The target is mobilization protein BmgB from Bacteroidales.

Target sequence: MKTIKNRNENGRPKKEAIDRWQYRASIKLGLIEYKALLRNASTAGLTISEYIRSALRNSTVKERLTTTHLQLITKLTGMANNLNQIAKRANQAGYFAAKTESETLAKEIDNVIKSIENGA

Starting minibinder: MSSLQDVLRREMREFRREDDEGILKPLAAIISSYISILRQSPDLSEEDEEILEEGEELIREYEQ

Predicted structure:
């Protein structure tokens, strides 16, 4: 499937194609959702279509990974890299030094994982 | 009294519970590193050998 969005509109925002809403998406809503949509659009002084477009433009869909999640995952990845270095040094410096350092790091890793699970 | 074996068991338990690839990838690397460290231990019990084999298989399945 090739790009469906109108990528050819990047050059001139005044072009007629940019000013047209040419694509349609359809959804089915439950009664409660539909009434909320009507109420929210009316409260905002917008048509349903205007409200939906504004909401898409101004909101982020909650991804499984939030910005905070990405920061925590980056931190976890760095800790994994640190532990890998400790493991490599165990081949050279001995098991007991690697053991102590890895146990200390394990507590920090657990805290990060718990933060991800709780914050999600 | 948190032995590396206990740490490895805990991390493997968390790995089996997790569905997020962003977490699974670094966690797999962490588990692999703990296995590597433990394999160098001079004093592994039969139980330790079993958990290490289980961990190695878990990582193998994840990495294909």
């Amino acid at each position: 499937m090739k790009t469906i969005k109108n990528r050819n509109e990047n050059g001139r925002p005044k072009k007629e194609a940019i000013d047209r809403w040419q694509y349609r998406a359809s959804i089915k809503l439950g009664l409660i959702e539909y009434k909320a949509l009507l109420r929210n659009a009316s409260t905002a002084g917008l048509t349903i279509s205007e409200y939906i477009r504004s909401a898409l433009r101004n909101s982020t869909v909650k991804e499984r990974l939030t910005t905070t999640h990405l920061q925590l995952i980056t931190k976890l990845t760095g800790m994994a890299n640190n532990l890998n270095q400790i493991a490599k040094r165990a081949n050279q410096a001995g098991y007991f030094a690697a053991k102590t350092e890895s146990e200390t790091l394990a507590k920090e890793i657990d805290n990060v994982i718990k933060s991800i699970e709780n914050g999600a | 009294m948190s032995s590396l074996q206990d740490v490895l068991r805990r991390e493997m338990r968390e790995f089996r519970r997790e569905d997020d690839e962003g977490i699974l990838k670094p966690l797999a690397a962490i588990i692999s590193s703990y296995i590597s460290i433990l394999r160098q231990s001079p004093d592994l019990s039969e139980e330790d050998e079993e958990i290490l084999e289980e961990g190695e298989e878990l990582i193998r399945e994840y990495e294909q």

All structures and binding changes here are computed predictions, not measurements.

Binder L38, in helix 2, grazes target Y95. Does the L38W variant gain or lose affinity compared with the starting design?

Result: Neither; predicted affinity is about the same, and the start remains the current lead. Tryptophan also only grazes Y95, so its bulk apparently adds little.

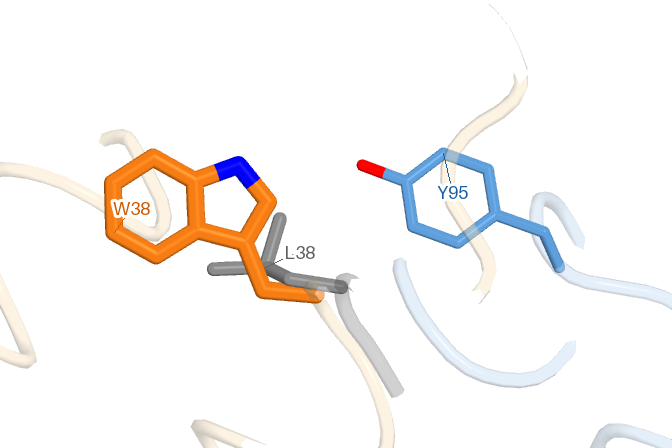
L38W beside target Y95, with the old side chain gray, the new one orange and target residues blue. The close-ups each come from a single predicted structure, whose polar contacts are dashed; the text follows the consensus of the predictions, so the two can differ.

Binder S41, in the loop after helix 2, rests against target Y95. How does S41A alter recognition of the target?

Result: Predicted recognition improves, and this variant becomes the current lead. Alanine keeps the Y95 contact, while binder I37 gains one with target S102. A methyl group may suit the aromatic ring better than a polar hydroxyl.

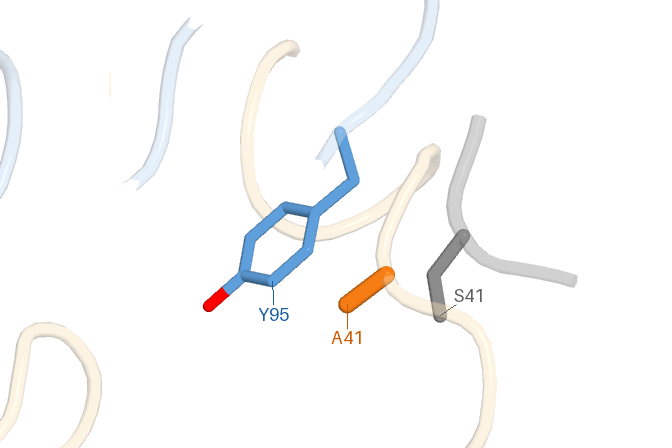
S41A beside target Y95.

Binder E11, in helix 1, lies against target I113 and near the like-charged D110. If we introduce E11D, should we expect improvement?

Result: No, expect a steep decline, with no reliable binding pose. Aspartate keeps the charge but is shorter and less favorable in a helix, which may cost the I113 packing without relieving repulsion.

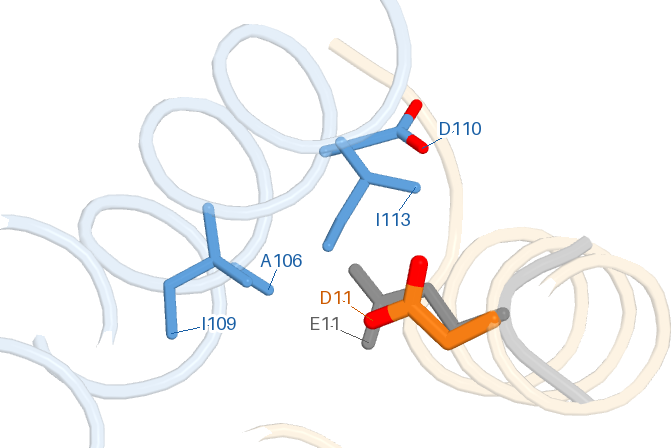
E11D overlaid on the lead's pose, with target A106, I109, D110 and I113.

In the current lead, binder L38 makes no consistent target contact. Does L38R gain or lose affinity?

Result: It loses much of its predicted affinity. Arginine merely brushes target Y95, so the contacts do not explain the drop. Since tryptophan was tolerated, the position may need a hydrophobic residue.

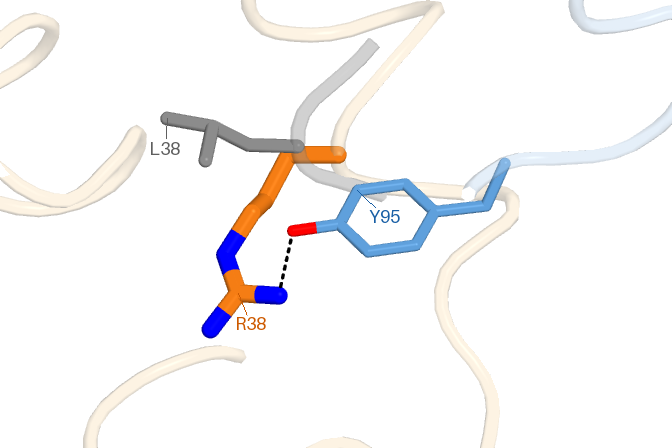
L38R beside target Y95.

Binder V7, in helix 1, touches target A106 and D110, while E61, in helix 3, has no lasting target contact. How does V7N/E61D alter recognition?

Result: Predicted recognition worsens sharply, and the pose becomes uncertain. Polar asparagine may be a poor partner for A106, though E61D could also weaken the binder's own helix.

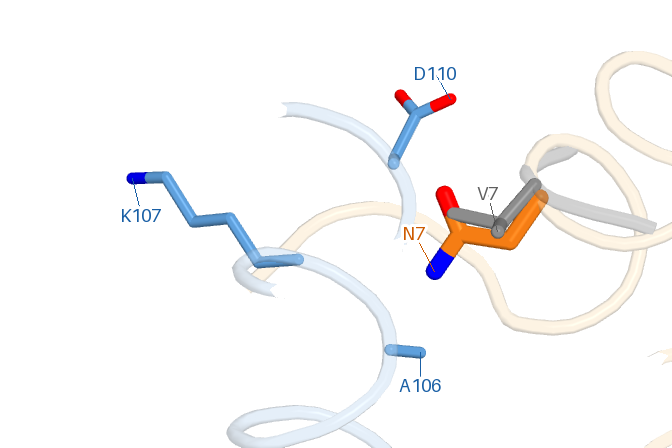
V7N overlaid on the lead's pose, with target A106, K107 and D110.

Binder I37, in helix 2, nestles among target L83, I86, A87, Y95 and S102, and binder A41 meets Y95. Should we expect I37T/A41K to improve the design?

Result: No, expect a large decline, with no dependable pose. Threonine offers this mostly hydrophobic patch less nonpolar surface, and lysine may crowd Y95. Either could be responsible.

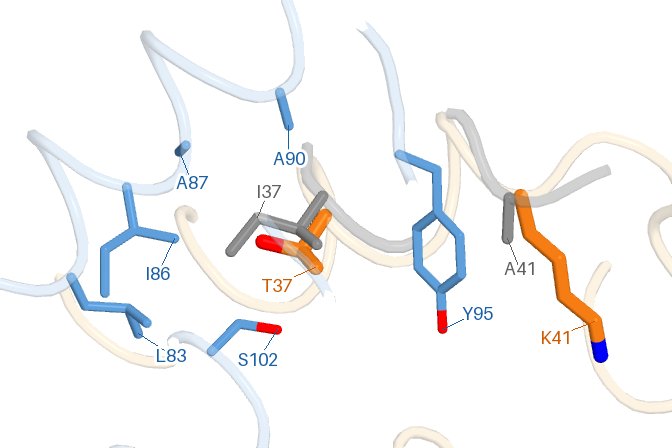
I37T/A41K overlaid on the lead's pose, with target L83, I86, A87 and Y95.

Binder Y34, in helix 2, contacts target L83 and A106, and the loop residue P42 contacts target Y95. Does Y34F/P42Y gain or lose affinity?

Result: Predicted affinity falls steeply, and no pose is convincing. The replacements remove a hydroxyl that can hydrogen-bond to the target and a proline that probably shapes the loop; their effects cannot be separated.

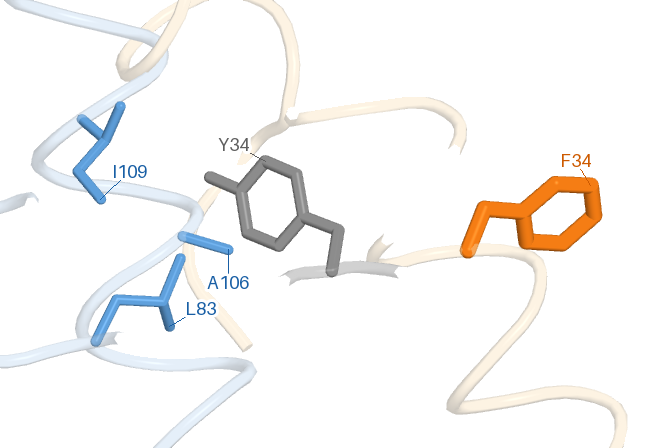
Y34F overlaid on the lead's pose, with target L83, A106 and I109.

In helix 2, binder S33 touches target L83, while binder Q40 lies against target A90, N91 and Y95 and hydrogen-bonds to N91. How does S33D/Q40M alter recognition?

Result: Modelled recognition is far worse, without a trustworthy pose. Aspartate brings charge next to a leucine, and methionine cannot reproduce the amide's hydrogen bond. Both are plausible costs.

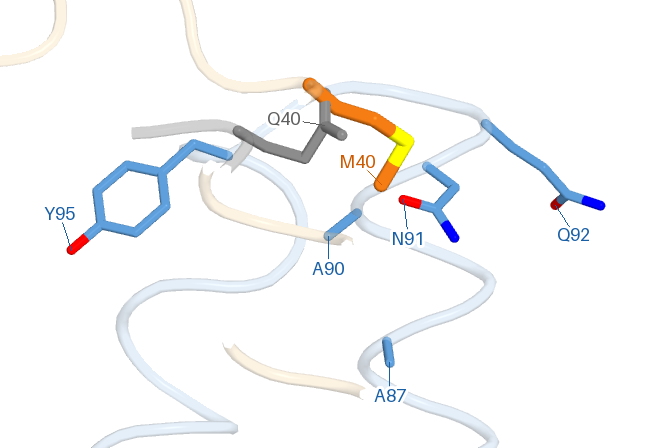
Q40M overlaid on the lead's pose, with target A90, N91 and Y95.

Binder E11 sits by target D110 and I113, and binder G22, in helix 2, just reaches target I73. If we introduce E11L/G22S, should we expect improvement?

Result: No, expect a decline. Leucine packs against target I109 and I113, and serine against I73, while binder P26 loses target T77. Removing a like charge and adding packing looks helpful, so the contacts leave this outcome largely unexplained.

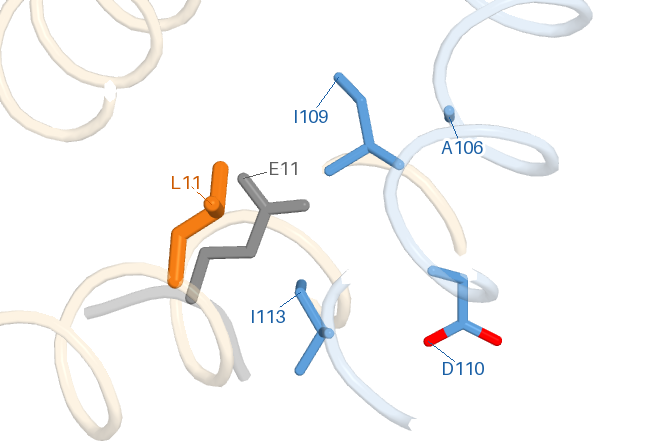
E11L with target A106, I109, D110 and I113.

Binder L4, in helix 1, lightly touches target S102 and A106, and binder L27, in helix 2, skims target I113. Does L4A/L27G gain or lose affinity?

Result: It loses predicted affinity heavily and has no reliable pose. These leucines may support the binder's fold more than their slight target contacts suggest, and glycine tends to destabilize helices.

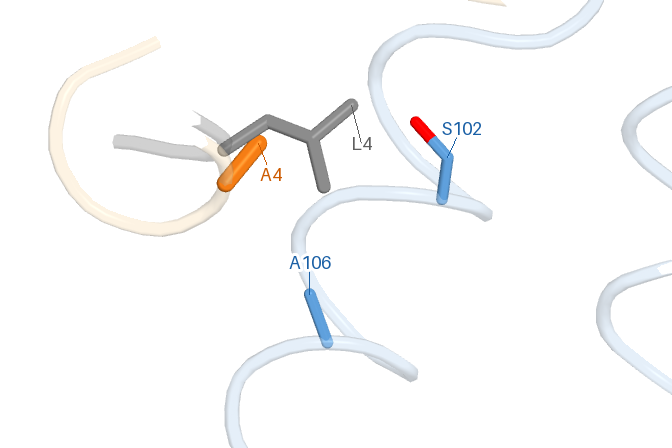
L4A overlaid on the lead's pose, with target S102 and A106.

Binder I23, in helix 2, packs against target I73 and I116, and binder A41 against target Y95. How does I23M/A41V alter recognition?

Result: Predicted recognition worsens. Methionine keeps I73 but trades I116 for target L76. Valine still meets Y95, but binder P42 no longer does, suggesting that the branched side chain displaces the loop. Either replacement could contribute.

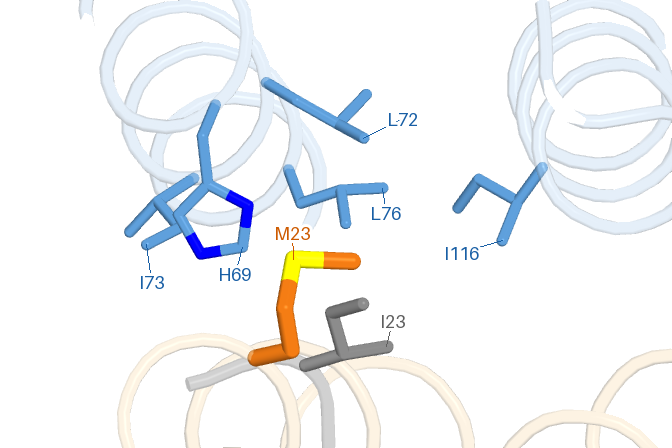
I23M with target I73, L76 and I116.

Binder E14, in helix 1, touches target I113 and lies near the like-charged E117, while binder G22 grazes target I73. Should we expect E14A/G22R to improve the design?

Result: Yes, improvement is expected, and this variant becomes the current lead. Alanine only brushes I113 and E117, arginine reaches target L65 and I73, and binder Y34 hydrogen-bonds to the backbone of target S102. Less repulsion, extra packing and a helix stiffened by losing glycine could all help.

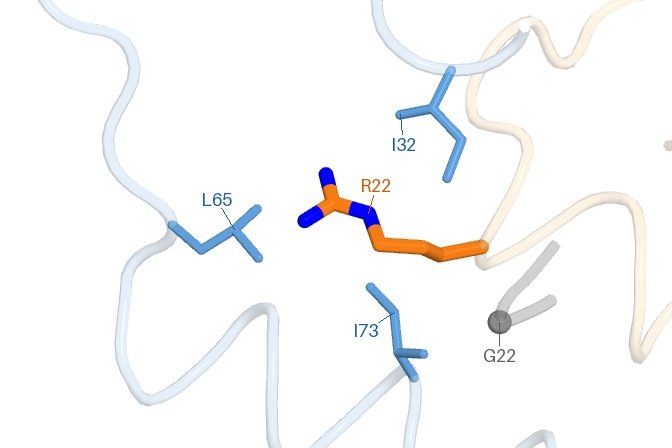
G22R with target I32, L65 and I73.

Binder S33 still touches target L83, and binder Q40 contacts target A90 and Y95 while hydrogen-bonding to N91. Does S33M/Q40L gain or lose affinity?

Result: It loses a great deal of predicted affinity. Methionine reaches target L83 and N84, and leucine touches A90, N91 and Y95, but the hydrogen bond is gone. Both variants lacking Q40 fare badly, which suggests that bond matters, although both also enlarge S33.

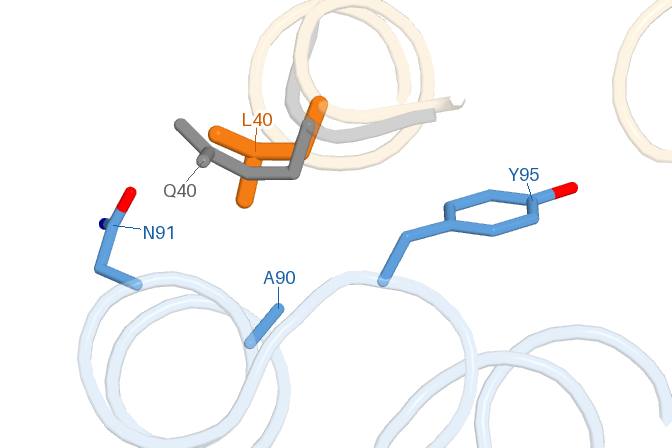
Q40L with target A90, N91 and Y95.

Binder V7 rests on target A106, and binder S36, in helix 2, has only glancing contact with target A87 and N91. How does V7F/S36T alter recognition?

Result: Predicted recognition improves, making this the current lead. Phenylalanine spans target A106, K107 and D110, and threonine settles against A87, though binder Y34 loses its bond to target S102. Added nonpolar surface at either position may explain the gain.

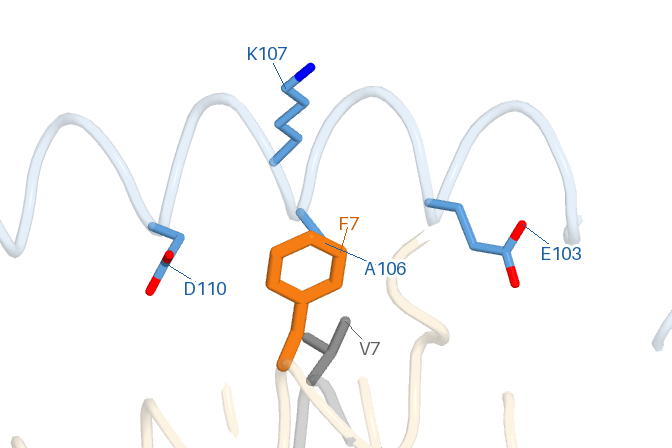
V7F with target E103, A106, K107 and D110.

Binder Y34 lies against target L83 and A106. If we introduce Y34L, should we expect improvement?

Result: No, expect a severe decline. The binder adopts a different pose, with leucine against target L83, L105 and I109. Tyrosine's length and hydroxyl-bearing ring may help set how helix 2 sits.

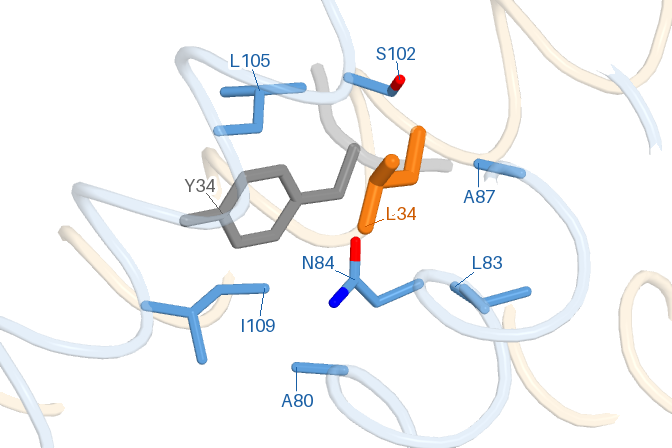
Y34L with target L83, L105 and I109, the earlier binder overlaid on the variant's pose.

Binder D20, in the loop before helix 2, brushes target H69, and binder A41 meets target Y95. Does D20Y/A41R gain or lose affinity?

Result: Predicted affinity drops sharply, leaving no credible pose. Every variant with a residue larger than alanine at 41 does worse than its lead, consistent with limited room, but each carries a second replacement, here a bulky tyrosine.

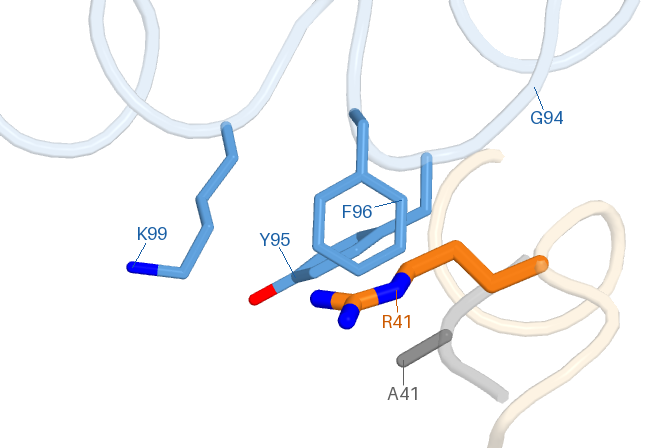
A41R overlaid on the lead's pose, with target G94, Y95, F96 and K99.

Binder A14 makes faint contact with target I113 and E117. How does A14T alter recognition?

Result: Predicted recognition worsens. Threonine touches the same residues just as faintly, while binder F7 shifts from target K107 to I109 and binder Y34 regains its bond to target S102. These contacts give no clear explanation; threonine's weaker preference for helices may matter.

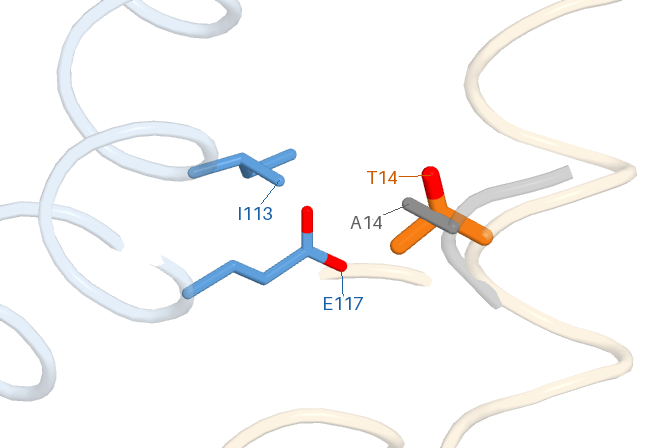
A14T with target I113 and E117.

Binder L4 packs against target S102 and E103. Should we expect L4E to improve the design?

Result: No, expect a large decline, with no reliable pose. Glutamate gives up hydrophobic bulk, as alanine did earlier, and probably adds repulsion from E103.

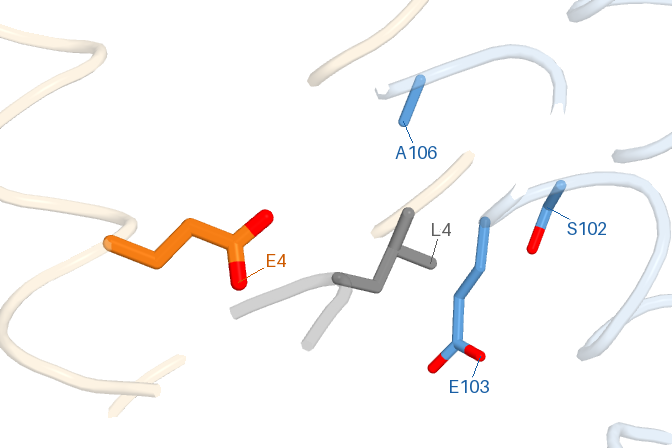
L4E overlaid on the lead's pose, with target S102, E103 and A106.

The best design overall carries V7F/E14A/G22R/S36T/S41A. It is predicted to bind far better than the start, and its interface is modelled with confidence.

Final sequence: MSSLQDFLRREMRAFRREDDERILKPLAAIISSYITILRQAPDLSEEDEEILEEGEELIREYEQ

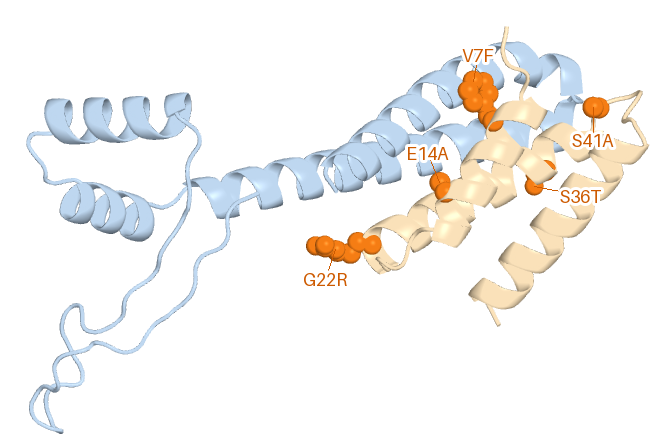
The final complex, with the target pale blue, the binder pale orange and side chains that differ from the start as orange spheres.

The predictions favor a largely hydrophobic binder helix 2, with I23, P26, I30, Y34 and I37 covering the target surface from I73 and L76 through L83 to A87 and Y95. They favor keeping tyrosine at 34, glutamine at 40 to hydrogen-bond with target N91, and a small alanine at 41 beside P42, both against target Y95. On helix 1, they favor leucine at 4, glutamate at 11 despite the nearby like charge, and alanine at 14, while binder R10 and R17 form salt bridges with target D110 and E117. Phenylalanine at 7, arginine at 22 and threonine at 36 also appear suitable, though each arrives as part of a pair.

The predictions argue against glutamate at 4, aspartate at 11, threonine at 14, leucine at 34 and arginine at 38. Less certainly, because the evidence comes from paired replacements, they discourage polar residues at 7 and 37, larger ones at 33 and 41, and trading Q40's hydrogen bond for hydrophobic contact.